A tryptophan on a helix, with small side chains and an acidic loop nearby, marks this site on the K Homology domain-containing protein from Candidatus Micrarchaeota.

Target sequence: MQVVKIPSERVPVLIGKKGEVKAEIKRRGKVELDVDDEGEVQISSKESVGEWKSTEVVKAIGRGFSPDKAFKLFSDEFYLKVIDLKEIFGSDKDITRHKGRVIGHAGKAKRVIEATSGADLSVYGNTIGILGRLDEVGLAESAVGKLLEGASHAKVYSLLEKGRRRAREERLWETK

Starting minibinder, 63 residues: HRLTDEEIEELVSAILAEAIILAGGGNPPKDFMELYIMVRFKYSEENKERMDKVLDRRMAALQ

Here is the predicted structure of the unmutated complex.
């Protein structure tokens, strides 16, 4: 059995309008899923892989991803990384500043990172969620990490594009 | 390639044993399932299903 805490305001998203999101998770993960109104989620199954994937789907919904995006995590190809800004920064002021740098003016930085890496990003509460294929998550995580270290947006975009080209070259080598 | 039943058992046991040793013994570490999924990714869907059944049996035995 796995226990995941999500923000209480995300509980309606996890359940869905007629319980349809919760029902879909139970069906695809082959799990029992119970959630209270405070956001404590209990997930259990005799099938370890389905239990783990359902847990990751619930985490993604809790960190601000839509159910449709979170459902990608039922595929072996998709992974979730959650960066907890409270573990990195000691003050709410620093957290707010760095969230702003990751989003960028009018959301530009977030959109550039998503477009270049291929990963989906969610800036929610004190976390930055990254969802995508393994190489996509790696590229996005590196870009976010550089921004959190204080690198300029121009530098990060340059490194991100260079990383994308290297990942394409590695895939070509693997298919030969 | 289709692995033998013995090869499937040995593979899952090796992944579990290595993870338990790295965690300092006892139960598998909290990140074990991510590692398991990443390791099994390269195998065929048939072999993945066979590995998952062995894993479920082993995880039930740890309770």
């Amino acid at each position: 059995m796995q226990v995941v805490k999500i923000p209480s305001e995300r509980v309606p998203v996890l359940i869905g309008k007629k319980g349809e999101v919760k029902a879909e998770i139970k069906r695809r993960g082959k799990v029992e899923l119970d959630v209270d109104d405070e956001g404590e989620v209990q997930i259990s199954s005799k099938e370890s892989v389905g239990e783990w994937k359902s847990t990751e789907v619930v985490k993604a919904i809790g960190r601000g991803f839509s159910p449709d995006k979170a459902f990608k995590l039922f595929s072996d190809e998709f992974y979730l990384k959650v960066i907890d800004l409270k573990e990195i920064f000691g003050s709410d002021k620093d957290i707010t500043r760095h969230k702003g740098r990751v989003i960028g003016h009018a959301g530009k930085a977030k959109r550039v990172i998503e477009a270049t890496s291929g990963a989906d990003l969610s800036v929610y509460g004190n976390t930055i969620g990254i969802l995508g294929r393994l190489d996509e998550v790696g590229l996005a995580e590196s870009a976010v990490g550089k921004l959190l270290e204080g690198a300029s947006h121009a530098k990060v975009y340059s490194l991100l594009e260079k990383g994308r080209r290297r990942a394409r070259e590695e895939r070509l080598w693997e298919t030969k | 390639h289709r692995l033998t039943d013995e090869e499937i058992e040995e593979l899952v046991s090796a992944i579990l044993a290595e993870a338990i040793i790295l965690a300092g013994g006892g139960n598998p570490p909290k990140d074990f399932m991510e590692l398991y999924i990443m390791v099994r990714f390269k195998y065929s869907e048939e072999n993945k299903e066979r590995m998952d059944k062995v894993l479920d049996r082993r995880m039930a035995a740890l309770q």

All structures and outcomes here are computed predictions, not laboratory measurements. The binder faces the target with helices 2 and 3. Every mutation is in the binder, and each mutant is compared with its parent, the best design so far.

## Mutant 1

Q: What does R40E, a charge reversal in helix 2, do?

A: The modelled interaction gets much weaker. Arg40 forms a salt bridge with target Asp76, despite lying near the target's positive Lys53. The mutant has no reliable placement, plausibly because glutamate turns that attraction into repulsion.

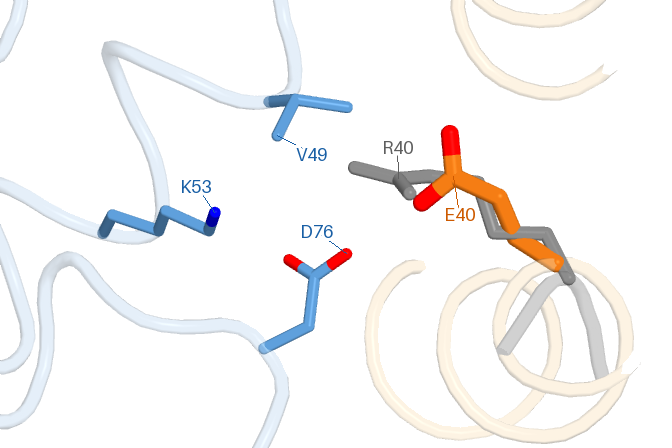
R40E overlaid on the parent's pose, with the old side chain gray, the new one orange, and target Val49, Lys53 and Asp76 blue. The close-ups each come from a single predicted structure, whose polar contacts are dashed; the description keeps to bonds found in a majority of the models.

## Mutant 2

Q: How does F41S, one residue along, fare?

A: Predicted strength is about the same, so the parent stays. Phe41 rests against target Asp76 and Glu77, while serine makes no lasting contact. An aromatic ring apparently gains little from these acidic neighbours.

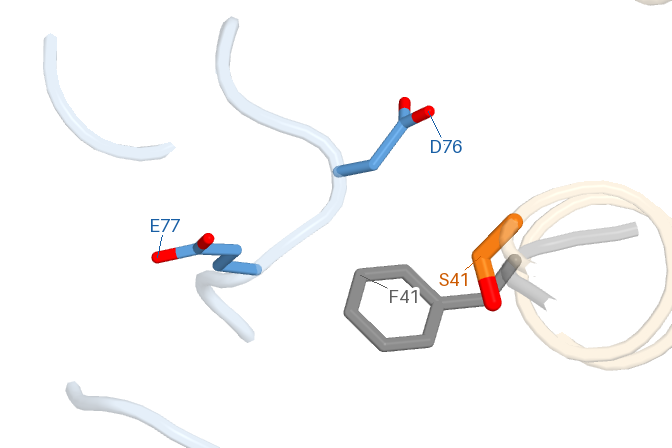
F41S beside target Asp76 and Glu77.

## Mutant 3

Q: What follows from M33N+I37T+D52E, spanning helices 2 and 3?

A: The modelled interaction weakens greatly, leaving no dependable pose. In the parent, Met33 and Ile37 both cover target Val49 and Trp52, while Asp52 only grazes Val49. Smaller, polar replacements may strip away that hydrophobic cover, but D52E could share the blame.

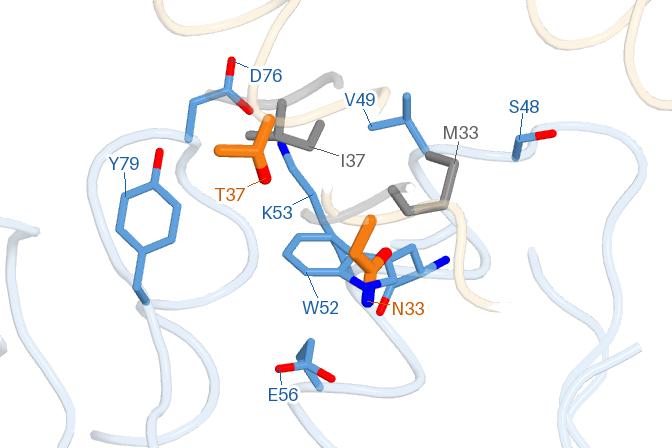
I37T and M33N overlaid on the parent's pose, near target Ser48, Val49, Trp52 and Asp76.

## Mutant 4

Q: What happens with F41R in helix 2?

A: The modelled interaction gets stronger, and this mutant becomes the parent. Arg41 lies against target Asp76, as phenylalanine does, and adds a salt bridge to Glu77. A long, positive side chain seems to suit the acidic loop better than a ring.

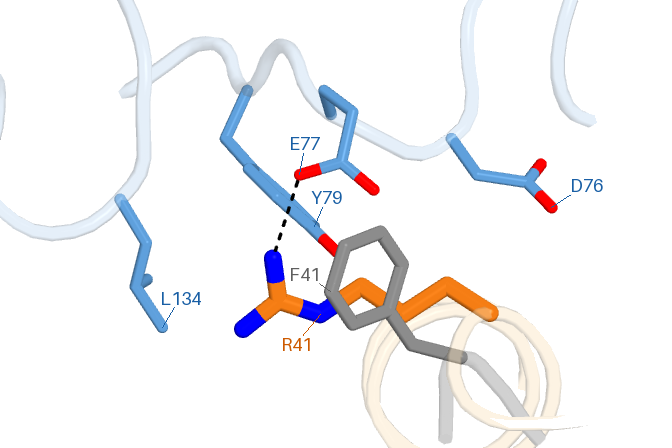
F41R with target Asp76, Glu77, Tyr79 and Leu134.

## Mutant 5

Q: How does E34Q+M38L+L55I compare with the Arg41 parent?

A: Its modelled interaction is weaker. Gln34 retains contact with target Trp52 and Tyr79 and adds a hydrogen bond to the latter. Binder position 38 trades Tyr79 for target Leu134, and position 55, in helix 3, nearly loses target Ser48. A new hydrogen bond does not guarantee a net gain, though the costly mutation is not isolated.

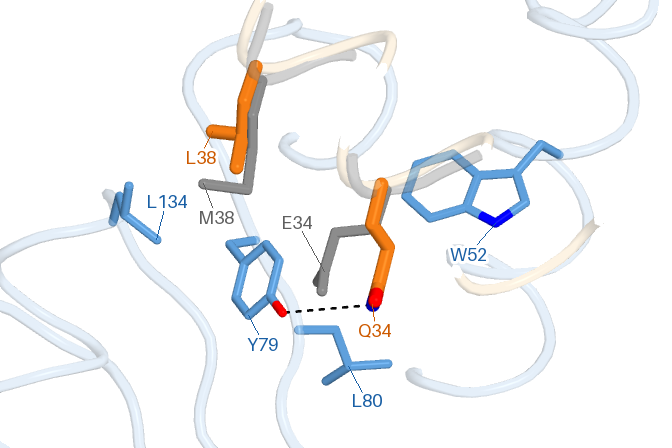
E34Q and M38L near target Trp52, Tyr79 and Leu134.

## Mutant 6

Q: What comes of M33F+E34D+L55F, two rings and a shorter acid?

A: The modelled interaction weakens. Phe33 keeps target Ser48 and Trp52 but loses Val49, Asp34 scarcely reaches Trp52 and Tyr79, and Phe55 still meets Ser48. Binder Lys30 gains Trp52, while Ile37 loses both Val49 and Trp52. Disturbed packing along helix 2 is a likely cause.

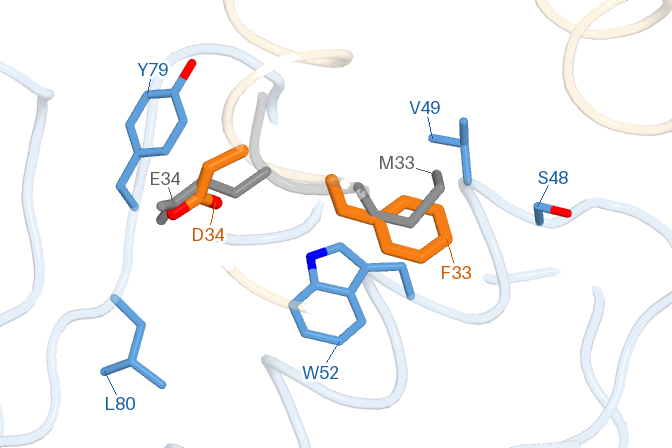
M33F and E34D with target Ser48, Val49, Trp52 and Tyr79.

## Mutant 7

Q: What is the effect of M33L+I37Y+D56A?

A: The modelled interaction becomes far weaker, with no trustworthy pose. Alanine cannot reproduce the hydrogen bonds from Asp56, in helix 3, to the backbone and side chain of target Ser48. Leu33 and the bulky Tyr37 may also fit poorly over target Val49 and Trp52. Any of these could contribute.

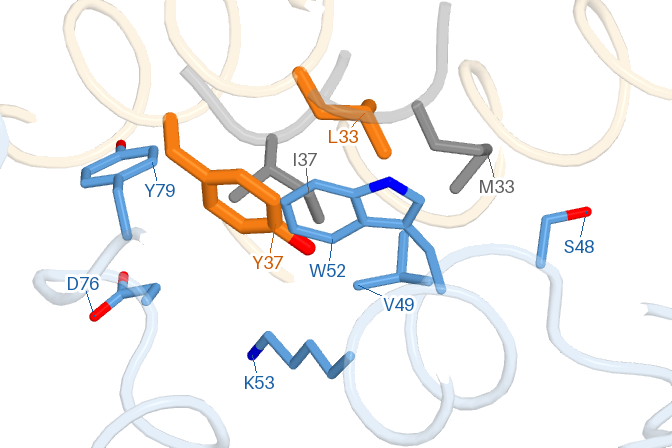
I37Y and M33L near target Ser48, Val49, Trp52 and Tyr79.

## Mutant 8

Q: How does E46D, shortening an acid in helix 3, turn out?

A: The modelled interaction is essentially unchanged, and the mutation is not kept. Neither side chain holds a contact with the target. A salt bridge appears between binder Glu34 and target Lys81, without evident benefit.

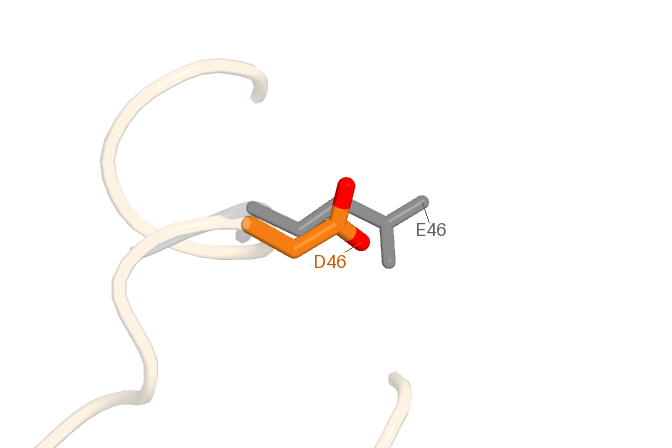
E46D, with no target residue close enough to draw.

## Mutant 9

Q: What about D52Y, also in helix 3?

A: A much weaker modelled interaction results. Asp52 only brushes target Val49, yet the mutant cannot be placed with confidence. That slight contact does not explain the loss, although there may be too little room for a larger side chain.

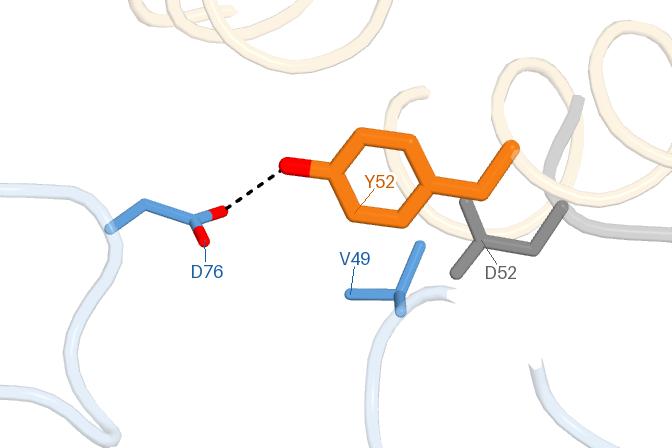
D52Y beside target Val49 and Asp76.

## Mutant 10

Q: Where does M33I+E34Q+R41S, all in helix 2, leave the design?

A: Predicted strength stays about level, and the parent is retained. Ile33 keeps target Trp52 but loses Ser48 and Val49, Gln34 still meets Trp52 and Tyr79, and Ser41 gives up Asp76 and the Glu77 salt bridge. The contacts do not explain why these losses are tolerated together.

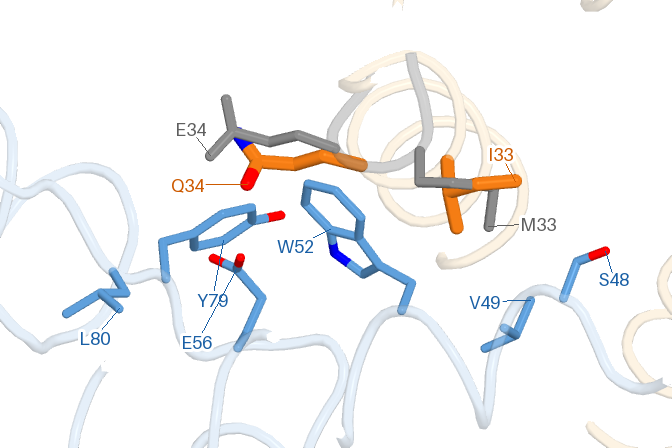
M33I and E34Q with target Ser48, Val49, Trp52 and Tyr79.

## Mutant 11

Q: What does E34D do by itself?

A: It makes the modelled interaction weaker. Glu34 lies against target Trp52 and Tyr79, whereas the shorter aspartate loses Tyr79 and sits near the target's negative Glu56. Binder Met33 also loses target Ser48. Reduced reach and charge repulsion are both plausible causes.

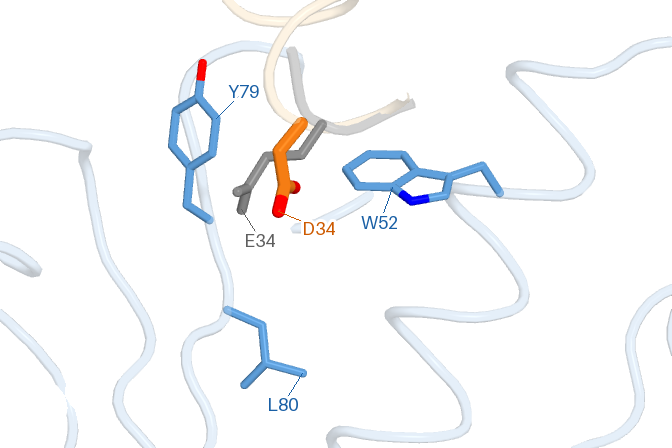
E34D near target Trp52, Tyr79 and Leu80.

## Mutant 12

Q: How does the design respond to F32L in helix 2?

A: The modelled interaction holds steady, and Phe32 stays. Neither residue contacts the target consistently, which probably explains why losing the ring matters so little.

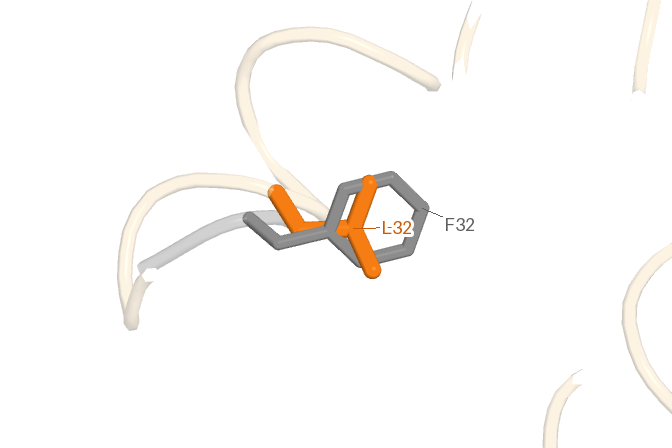
F32L, with no target residue near enough to show.

## Mutant 13

Q: What happens when E34K reverses a charge in helix 2?

A: Predicted strength hardly changes, so the parent keeps Glu34. Lysine rests on target Trp52 and Tyr79 just as glutamate does. Taken with E34D, this suggests that reach matters more here than the sign of the charge.

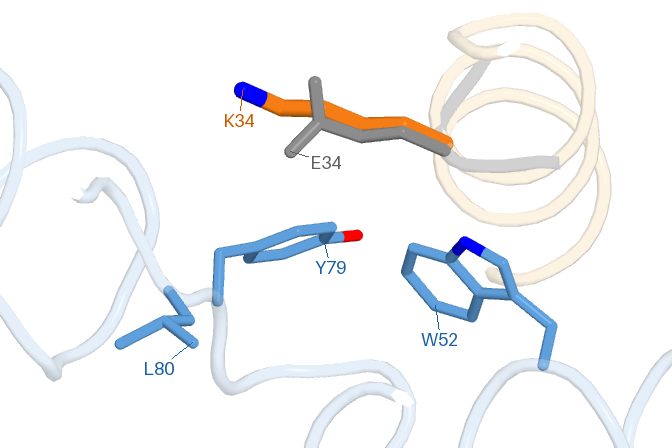
E34K beside target Trp52, Tyr79 and Leu80.

## Mutant 14

Q: How does P28L+M38L+L55I fare?

A: The modelled interaction strengthens, and all three mutations pass into the new parent. Leu38 touches target Leu134 as well as Tyr79, the partner of Met38. Position 28 in helix 2 has no stable contact either way, and Ile55 only skims target Ser48.

Elsewhere, binder Lys30 gains target Trp52, Met59 gains Ser48, and Glu45 approaches the like-charged Asp76. Binder Glu34 loses Tyr79, while Ile37 and Arg41 lose Asp76. Mutant 5 shares M38L+L55I but has E34Q instead of P28L, so the pair's company seems to matter, and no single mutation can be credited.

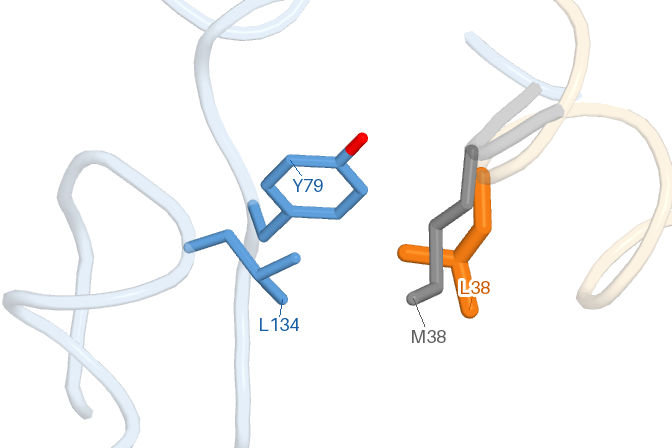
M38L with target Tyr79 and Leu134.

## Mutant 15

Q: What does E34Q alone do in this parent?

A: The modelled interaction gets much weaker. Gln34 keeps target Trp52 and adds Tyr79, while binder Ile37 gains Lys53 and Asp76. However, binder Lys30, Leu38 and Arg40 lose target Trp52, Tyr79 and Val49, respectively. This rearrangement may be costly, but it does not clearly explain so large a drop. Since mutant 10 tolerates glutamine, the effect appears to depend on context.

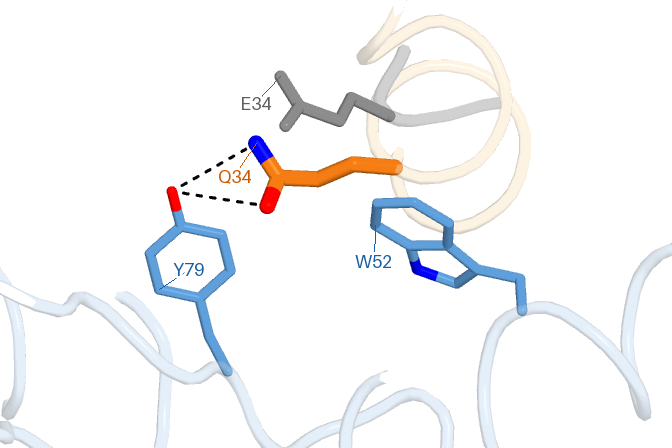
E34Q beside target Trp52 and Tyr79.

## Mutant 16

Q: What results from K48Y+I55Y+M59Y, three tyrosines in helix 3?

A: The modelled interaction weakens sharply. Tyr48 hardly reaches target Asp76, the salt-bridge partner of Lys48. Tyr55 settles against target Ser48, but Tyr59 loses methionine's contact there, and binder Lys30 and Arg40 lose Trp52 and Val49, respectively. The missing salt bridge is a reasonable suspect, though it is not tested alone.

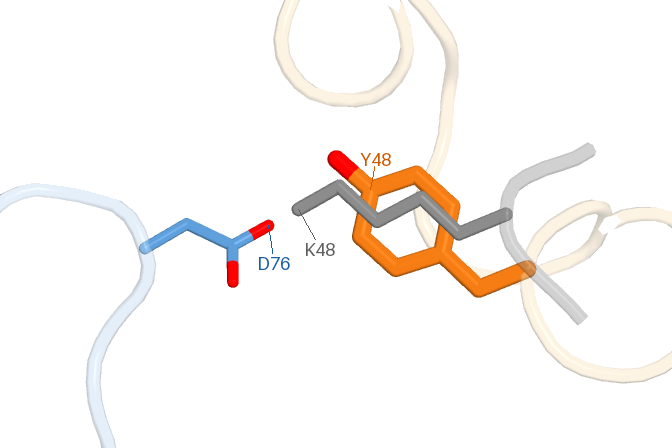
K48Y beside target Asp76.

## What the target wants

Mutant 14 is the best design overall. It carries P28L+M38L+F41R+L55I, and its modelled interaction is far stronger than the starting design's.

Final sequence: HRLTDEEIEELVSAILAEAIILAGGGNLPKDFMELYILVRRKYSEENKERMDKVIDRRMAALQ

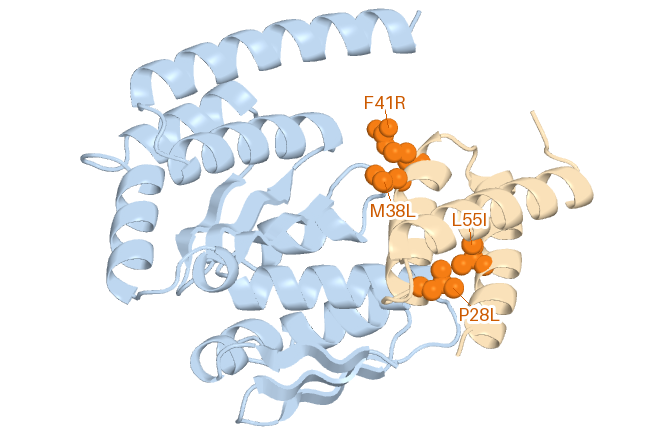
The whole final complex, with the target pale blue, the binder pale orange and side chains that differ from the start as orange spheres.

The predictions favor hydrophobic cover over target Val49 and Trp52, supplied by binder Met33 and Ile37, with Tyr36 and Lys30 alongside. Leu38 extends it to target Tyr79 and Leu134, though it succeeds only as part of a combination. Facing the target's Asp76 and Glu77, they favor long, positive side chains: Arg40, Arg41 and Lys48. Of these, Arg41 proves dispensable in one combination. The best design also retains Asp56, which hydrogen-bonds to target Ser48, and a long, charged side chain at position 34 against Trp52.

In the binder, the predictions argue against glutamate at 40, tyrosine at 52, aspartate at 34 and, in the final background, glutamine at 34. With less certainty about individual causes, they also disfavor combinations that put small polar residues or aromatic rings at 33 and 37, or that remove the polar contacts of Lys48 or Asp56.